Reading a nanobody interface on Vibrio ribosome recycling factor

An arginine on a helix of the target, ribosome recycling factor from Vibrio, marks the site where the starting nanobody rests its CDR3 loop. A tryptophan from that loop lies against it, and the loop's backbone forms a hydrogen bond to it. Nothing here has been tested in an assay: all structures and all effects on binding are a model's predictions.

Target sequence: MPNERYSISLPSFIHRVGREQSNVTRALATQFGCELKRVRRSRNWLLVGDYSSLSELLVGLRIEDSLAHQFTINKLSVALARIEPPVTLEQQLAQLLNNNPNITLAEMMEVTGCDITDARKARFESDTL

Starting nanobody: QVQLVESGGGLVQAGGSLRLSCAASGSTFGIYNMGWYRQAPGKQRELVAAIFSYGITLYGDFVKGRFTISRGNAKNTVYLQMNSLSVEDTAVYYCAAVRALSPEDWTVYWGQGTQVTVSS

The two are predicted to dock like this:
Amino acid sequence: MPNERYSISLPSFIHRVGREQSNVTRALATQFGCELKRVRRSRNWLLVGDYSSLSELLVGLRIEDSLAHQFTINKLSVALARIEPPVTLEQQLAQLLNNNPNITLAEMMEVTGCDITDARKARFESDTL
Amino acid sequence: QVQLVESGGGLVQAGGSLRLSCAASGSTFGIYNMGWYRQAPGKQRELVAAIFSYGITLYGDFVKGRFTISRGNAKNTVYLQMNSLSVEDTAVYYCAAVRALSPEDWTVYWGQGTQVTVSS
Repeated sequence: MPNERYSISLPSFIHRVGREQSNVTRALATQFGCELKRVRRSRNWLLVGDYSSLSELLVGLRIEDSLAHQFTINKLSVALARIEPPVTLEQQLAQLLNNNPNITLAEMMEVTGCDITDARKARFESDTL
Repeated sequence: QVQLVESGGGLVQAGGSLRLSCAASGSTFGIYNMGWYRQAPGKQRELVAAIFSYGITLYGDFVKGRFTISRGNAKNTVYLQMNSLSVEDTAVYYCAAVRALSPEDWTVYWGQGTQVTVSS
């Protein structure tokens, strides 16, 4: 389900992070292809995106200011840890090869956790594209 | 386990330009989100610019459109074009890398830094 979207609950978000930081978080979320929206008739917010977008937003929050974003980083980290990555191993390997044609088999295995057979197959299939 | 080497720093007059380069070796460049940070004496290290493996960029507020980060994947190099420099841009500039698509692996690899000095 590579395009499946996930919703991460941010209970009492404005109270926990303040208005200024909530605006920063919304801008970052939008930039990374995510959506930060309020649950109707609630103090709770949802952070919505696909797995890859949410994963990179987490990195972006850490880069921007990990202390200021600690609440959101913690919620994202816990939620993403419970989700099986929706991108198939083959898709992950193909993306690595597309972004870096010089990637080694060992590096592909290190990043994805695949075995040597998977890395060899992906390299072979990349060469036929 | 990427190694990063910065270059392109130096002395420049206010209003001038510099282009910093960060060459990556020992690992696959494309699996990292890359960035530039700076640290002036007595100040905390701060984000200048970051570029993600899929092309999204972030800039520190003080950049105000003056700097541009880019990456040359074929050359395993990230660049920082710095225009309209002022004395307040004087700092050591560091290249940094964090692995993409690995939200649980928060290891930051740092270069040794390159000095930028802007004279008035």

Residues are numbered sequentially along each chain, without an antibody numbering scheme. Each round mutates the binder and ranks the variant against the current lead, the best design so far. The starting nanobody is the first lead.

Round 1. Problem: Should isoleucine in place of Thr28 be a priority when choosing binders to make? Solution: No, predicted binding falls, and the lead stands. In CDR1, Thr28 hydrogen-bonds to target Asn100, rests against Asn100 and Ile103, and bonds through its backbone to target Glu107. Isoleucine lacks the hydroxyl, which may explain the decline, but the variant cannot be placed reliably on the target, so its contacts are unknown.

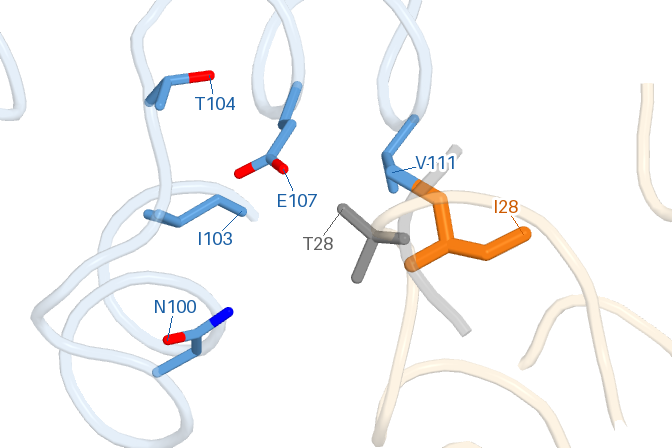
Isoleucine (orange) in place of Thr28 (gray), with target Asn100, Ile103 and Glu107 in blue. The close-ups each come from a single predicted structure, whose polar contacts are dashed; the text counts only contacts that most of the models share.

Round 2. Problem: With glycine in place of Ala50 and isoleucine in place of Arg99, is binding stronger or weaker? Solution: Weaker, by prediction, so neither is kept. Ala50 in CDR2 only grazes target Ile63, while Arg99 in CDR3 forms a salt bridge with target Glu110. The variant has no dependable modelled pose. Losing the charge pair is a plausible cause, though glycine could also loosen the binder's backbone.

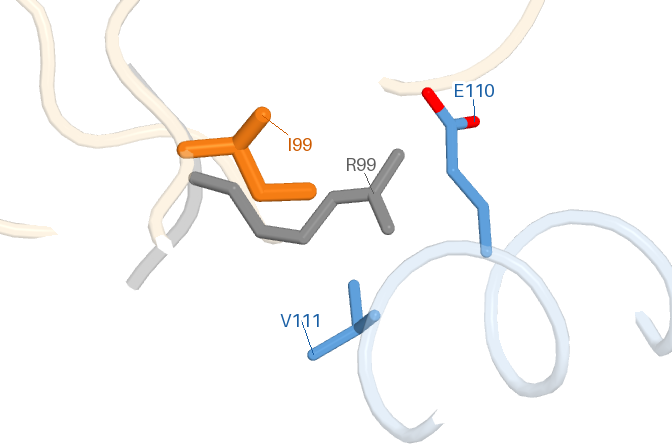
Isoleucine in place of Arg99, with target Glu110 and Val111.

Round 3. Problem: Is it true that lysine in place of Tyr32 and phenylalanine in place of Val108 leave binding unaffected? Solution: No, predicted binding rises greatly, and this variant becomes the current lead. Tyr32 in CDR1 has no stable contact, whereas lysine lies against target Val59. Position 108 in CDR3 has no lasting partner before or after. The binder shifts: its Asn33 and Leu101 give up hydrogen bonds to target Glu56, Asn33 meets target Ile63, and its Val98 settles on target Val59 and Ile63. Better burial of this nonpolar patch may explain the gain, but neither mutation can be credited alone.

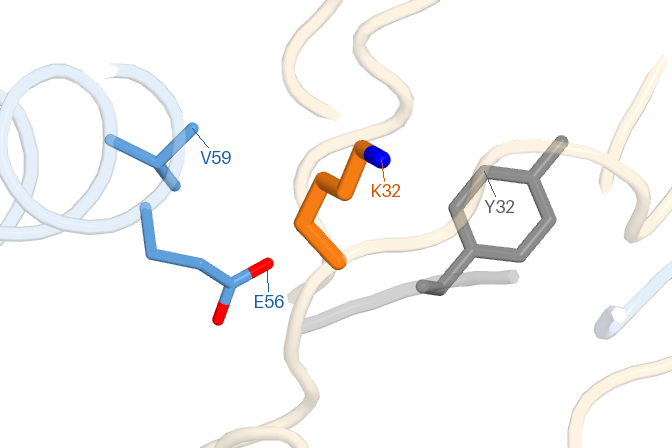
Lysine in place of Tyr32, with target Glu56 and Val59 and the old binder laid onto the new pose.

Round 4. Problem: Does alanine in place of Glu104 compromise binding relative to the current lead? Solution: No, it is predicted to match the lead, which stays. Glu104 in CDR3 leans on target Ala81, and alanine loses that contact. A methyl group offers glutamate no charge partner, so the contact is probably worth little.

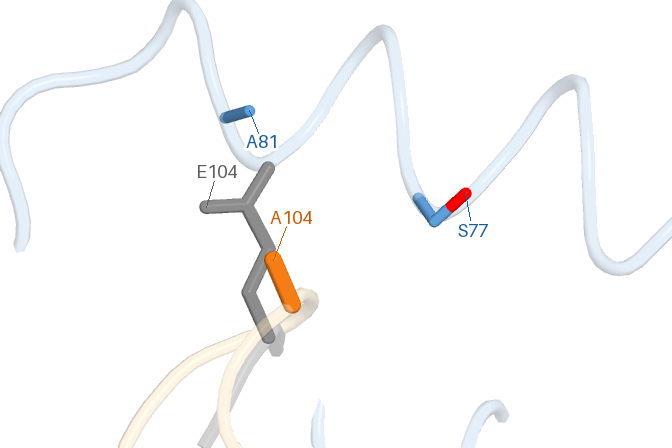
Alanine in place of Glu104, with target Ser77 and Ala81.

Round 5. Problem: What is the binding outcome of leucine in place of Phe29? Solution: No meaningful shift is predicted, and Phe29 stays. Neither side chain keeps a contact with the target from this CDR1 position, so exchanging one nonpolar group for another seems to leave the interface alone.

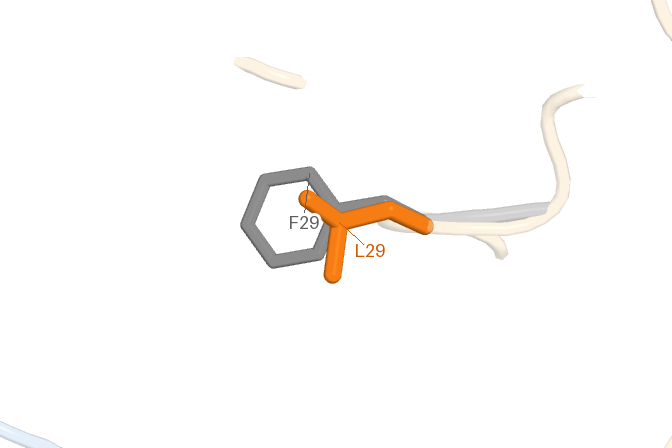
Leucine in place of Phe29, with the old binder laid onto the new pose and no target residue near enough to draw.

Round 6. Problem: Is binding lost with tyrosine in place of Leu58 and glutamine in place of Trp106? Solution: Yes, predicted binding declines, and both are dropped. The binder's Leu58, in CDR2, sits on target Phe32, while tyrosine meets target Leu28 and Glu64 instead. Glutamine in CDR3 keeps tryptophan's contact with target Arg62 and adds a hydrogen bond. The pose moves, making some new contacts but parting binder Lys32 from target Val59 and binder Asn33 from target Ile63. Disturbed nonpolar packing may outweigh the additions, though either mutation could be responsible.

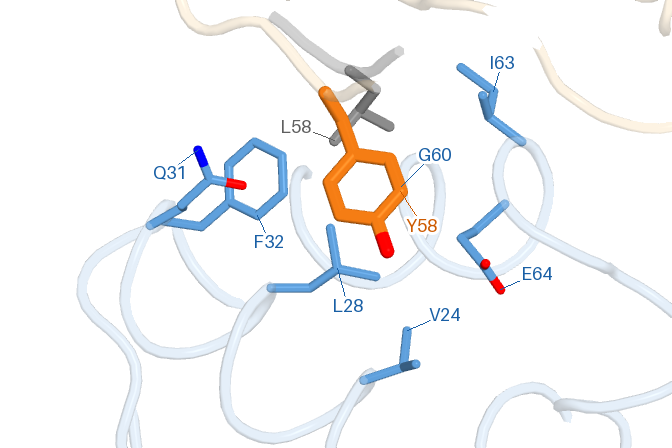
Tyrosine in place of binder Leu58, with target Leu28, Phe32, Ile63 and Glu64.

Round 7. Problem: Does a binder with serine in place of Ala100 and tyrosine in place of Trp106 deserve priority? Solution: Not particularly, since computed binding is unchanged, and the lead stands. Both alanine and serine merely brush target Val59. Tyrosine lies against target Arg62 as tryptophan does, suggesting that either aromatic ring suits the arginine. Added contacts from binder Phe29 to target Leu96 and binder Leu58 to target Gly60 bring no evident benefit.

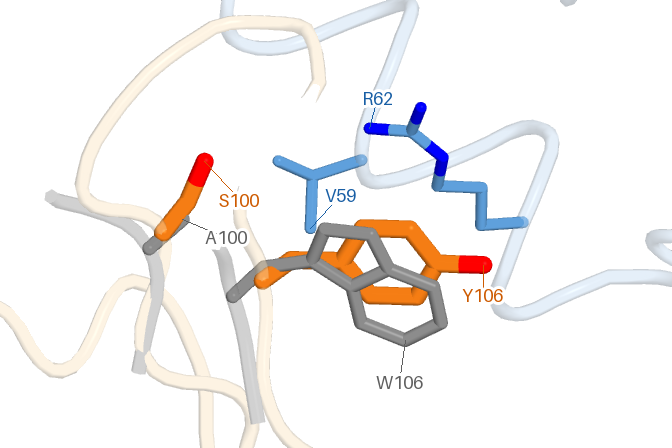
Tyrosine in place of Trp106 and serine in place of Ala100, with target Val59 and Arg62 and the old binder laid onto the new pose.

Round 8. Problem: Which word fits binding with serine in place of Ile56 and arginine in place of Leu58, stronger or weaker? Solution: Much weaker in the model, so neither is kept. In the lead, both CDR2 residues cover target Phe32, and Ile56 also touches target Gln31. No trustworthy pose emerges for the variant. A small polar group and a long charged one probably make a poor cover for the ring, but their separate costs are unknown.

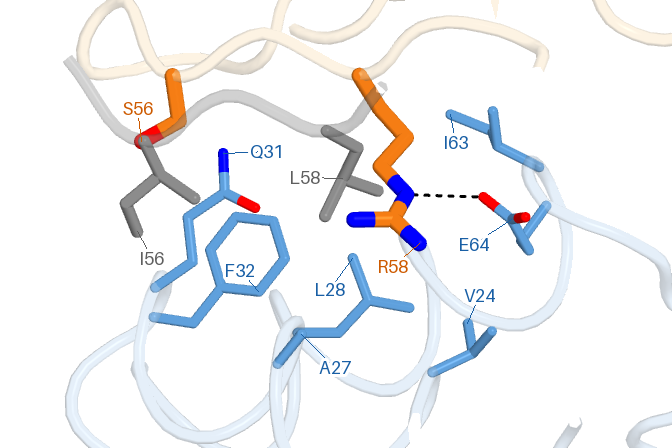
Arginine in place of binder Leu58 and serine in place of Ile56, with target Leu28, Gln31 and Phe32.

Round 9. Problem: Would serine in place of Tyr54 and tyrosine in place of Trp106 leave binding unaffected? Solution: No, binding is expected to rise, and both enter the lead. Tyr54 in CDR2 has no persistent contact at this stage, whereas serine hydrogen-bonds to target Glu56. Tyrosine preserves the contact with target Arg62, which binder Phe108 now joins. The neutral result of round 7, which also has Tyr106, points toward the short hydroxyl suiting the carboxylate, although serine is never tested alone.

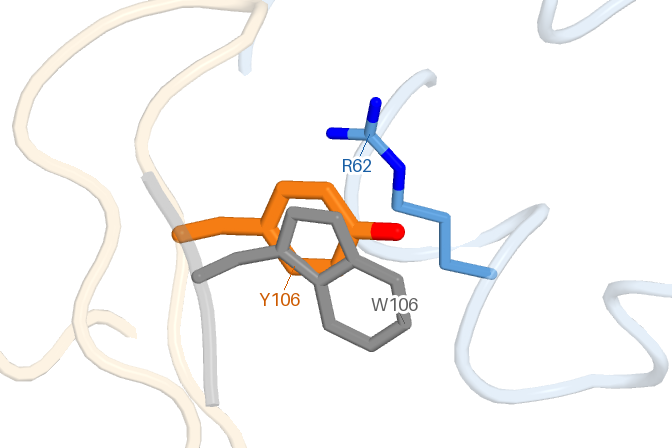
Tyrosine in place of Trp106, with target Arg62.

Round 10. Problem: Does alanine in place of Asn33 compromise binding? Solution: No, it is a predicted improvement and is carried forward. Asn33 in CDR1 presses on target Ile63. Alanine only skims target Val59 and Ile63, but binder Ala50 now closes onto Ile63. Removing a polar amide from a nonpolar patch probably lowers the cost of shedding water and lets a neighbour approach.

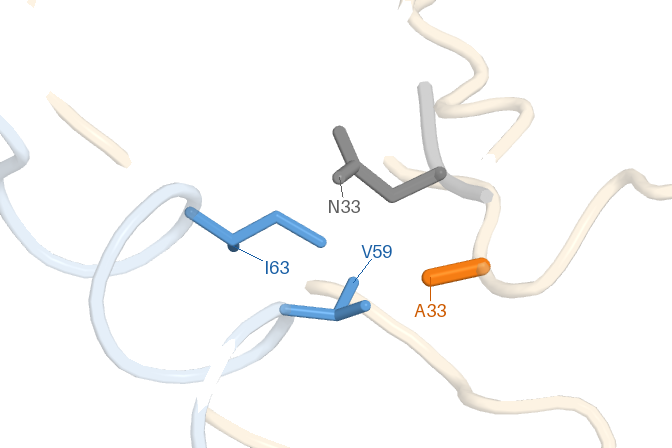
Alanine in place of Asn33, with target Val59 and Ile63.

Round 11. Problem: What happens to binding with threonine in place of Ile56? Solution: The model shows no real change, and Ile56 stays. Threonine loses the contact with target Gln31 but holds on to target Phe32. It is branched like isoleucine and has a methyl group, which may be enough to cover the ring.

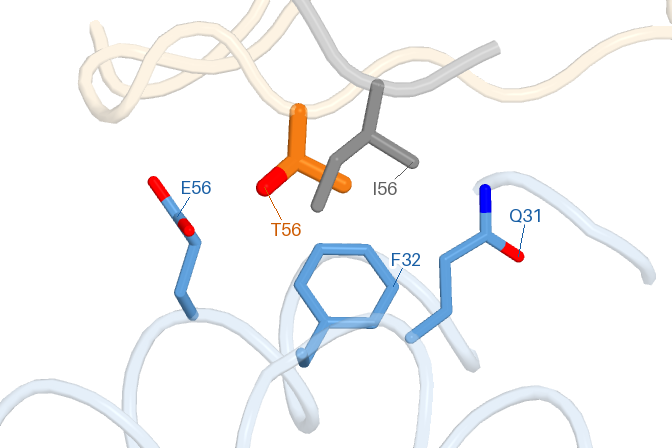
Threonine in place of Ile56, with target Gln31, Phe32 and Glu56.

Round 12. Problem: Is binding lost with aspartate in place of Lys32? Solution: No, predicted binding is preserved, and the lead keeps lysine. Aspartate hardly reaches target Val59, on which lysine rests, while binder Tyr37 gains packing against target Ile63. Tolerance of a charge reversal suggests that this lead does not depend on a positive charge here.

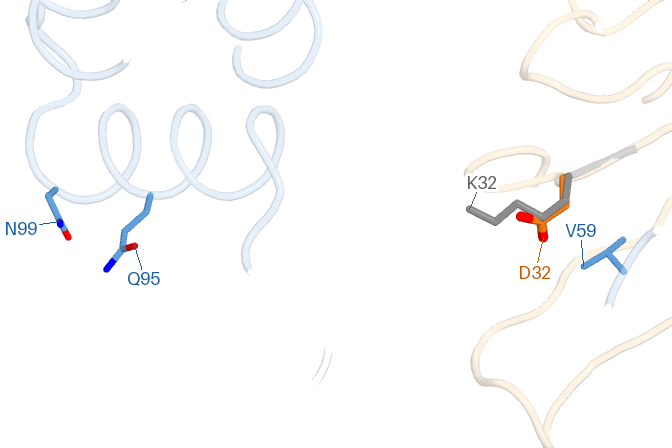
Aspartate in place of Lys32, with target Val59, Gln95 and Asn99.

Round 13. Problem: Should arginine in place of Ser53 be prioritized? Solution: There is no particular reason, as expected binding is unchanged, and the lead stands. Serine in CDR2 makes only glancing contact with target Glu56. The pose shifts with arginine, yet it just brushes target Glu56 and Gly113 and forms no salt bridge. Opposite charges can be close without pairing.

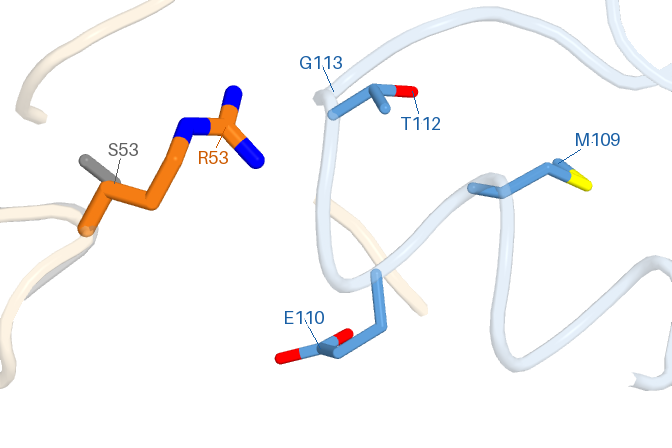
Arginine in place of Ser53, with target Met109, Glu110, Thr112 and Gly113 and the old binder laid onto the new pose.

Round 14. Problem: Is binding stronger or weaker with threonine in place of Ser53? Solution: Neither, as the predictions are about equal, and serine stays. Threonine loses even the faint contact with target Glu56. Together with the arginine result, this suggests that binder position 53 contributes little.

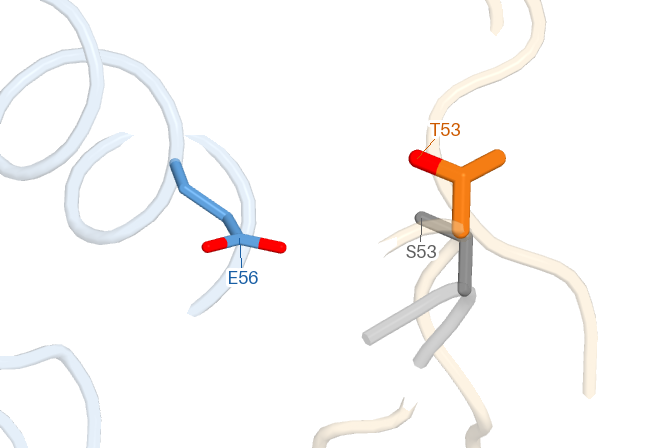
Threonine in place of Ser53, with target Glu56.

Round 15. Problem: Is it true that tryptophan in place of both Ile56 and Pro103 leaves binding unaffected? Solution: No, predicted binding drops steeply, and the pair is discarded. Trp56 keeps target Gln31 and Phe32, adding Leu28 and a hydrogen bond to Gln31. Trp103 in CDR3 keeps proline's contacts with target Arg62, Ser77, Leu80 and Ala81, adding target Tyr51 and Leu58. However, the pose shifts, and binder Lys32, Ala50 and Phe52 lose target Val59, Ile63 and Glu56, respectively. One or both bulky rings may lever the binder out of its close fit.

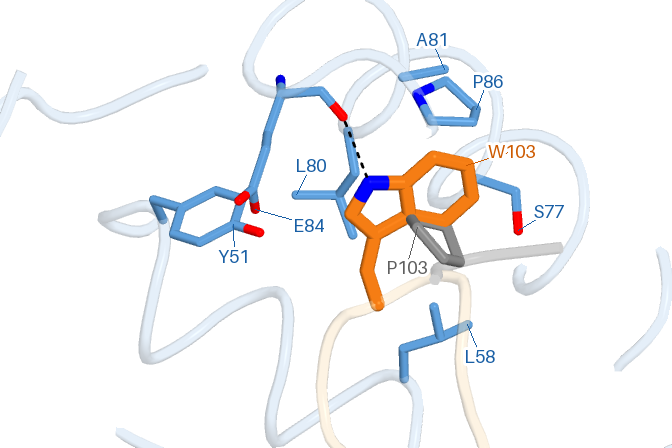
Tryptophan in place of Pro103, with target Tyr51, Leu58, Ser77, Leu80 and Ala81.

Round 16. Problem: Do isoleucine in place of Phe52 and tryptophan in place of Leu101 compromise binding? Solution: No, modelled binding matches the current lead, which stays. Phe52 in CDR2 spans target Phe32, Glu56, Val59, Gly60 and Ile63, of which isoleucine retains only Phe32 and Glu56. Leu101 in CDR3 has no stable partner, while tryptophan reaches target Gln92, Leu96 and Val111. Gains may offset losses, or both mutations may matter little.

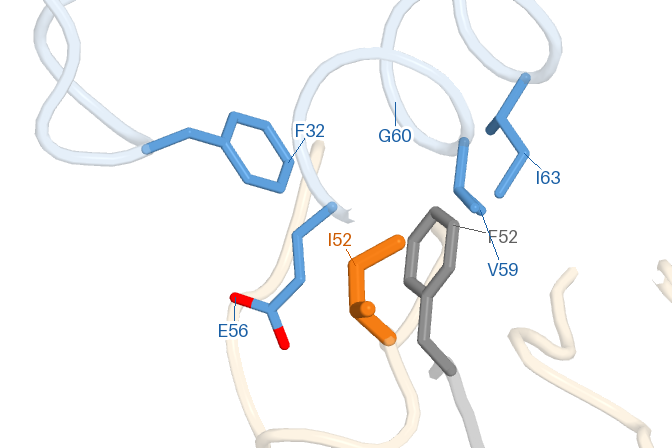
Isoleucine in place of Phe52, with target Phe32, Glu56, Val59, Gly60 and Ile63.

Round 17. Problem: What is the binding outcome of methionine in place of Pro103? Solution: A predicted reduction, so proline stays. Methionine retains the backbone hydrogen bond to target Arg62 and the contacts with target Ser77, Leu80 and Ala81, and adds target Leu58. Yet the binder moves, separating its Ile56 from target Gln31 and its Glu104 from target Ala81. Proline's compact, rigid ring probably helps seat the loop, a reading that also fits round 15.

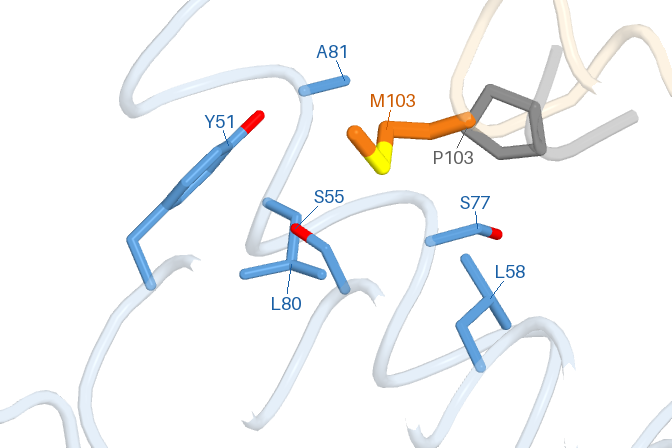
Methionine in place of Pro103, with target Leu58, Ser77, Leu80 and Ala81.

Round 18. Problem: Is binding lost with glycine in place of Ser27 and valine in place of Phe52? Solution: No, it is preserved in the prediction, and the lead stands. Position 27 in CDR1 holds no target contact either way. Valine, like isoleucine, keeps only target Phe32 and Glu56, while binder Leu58 trades target Leu28 for Gly60 and Ile63. That neighbour may cover some of the surface the ring vacates.

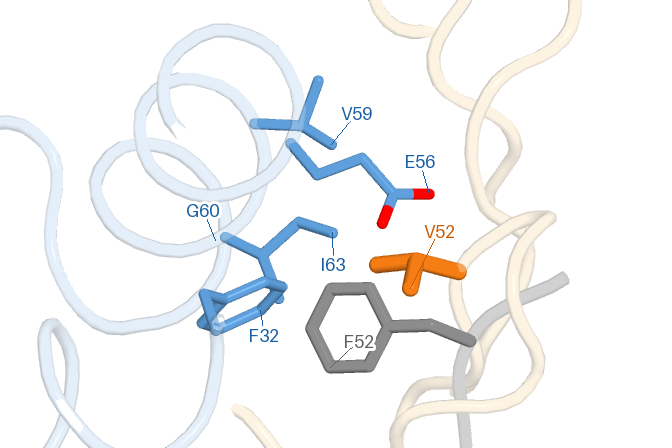
Valine in place of Phe52, with target Phe32, Glu56, Val59, Gly60 and Ile63.

The best design overall is the lead from round 10. It carries lysine in place of Tyr32, alanine in place of Asn33, serine in place of Tyr54, tyrosine in place of Trp106 and phenylalanine in place of Val108. It ranks far above the start in predicted binding, and its interface is modelled with confidence.

Final nanobody: QVQLVESGGGLVQAGGSLRLSCAASGSTFGIKAMGWYRQAPGKQRELVAAIFSSGITLYGDFVKGRFTISRGNAKNTVYLQMNSLSVEDTAVYYCAAVRALSPEDYTFYWGQGTQVTVSS

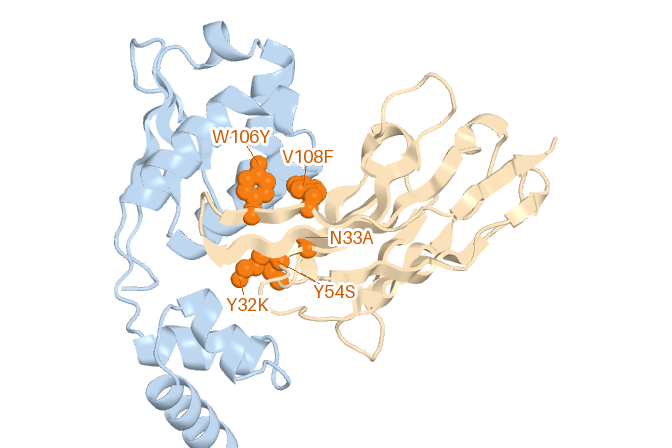
The whole final complex, with the target pale blue, the binder pale orange and side chains that differ from the start as orange spheres.

Against this target, the predictions favor close nonpolar cover for the helical surface around Val59, Ile63 and Phe32. Binder Leu47, Ala50, Phe52, Val98 and Phe108 surround target Ile63, and alanine does better than asparagine at nearby binder position 33. Binder Phe52, Ile56 and Leu58 cover target Phe32. There is some latitude: threonine serves at 56, and isoleucine or valine at 52 is tolerated alongside other mutations.

Around that core, the favored designs offer target Glu56 a short hydrogen-bond donor at binder position 54 and give target Arg62 aromatic neighbours at 106 and 108. They keep proline at 103 against target Ser77, Leu80 and Ala81. Binder positions 29, 53 and 104 appear indifferent to the mutations tried, and position 32 accepts either charge.

The predictions disfavor isoleucine at binder position 28, at least in the starting design, and methionine at 103. Paired mutations, where blame cannot be divided, also argue against removing Arg99 along with Ala50, making both 56 and 58 polar, combining tyrosine at 58 with glutamine at 106, and crowding 56 and 103 with tryptophan. Above all, they favor side chains that preserve the fit of the core over larger ones that add contacts at its expense.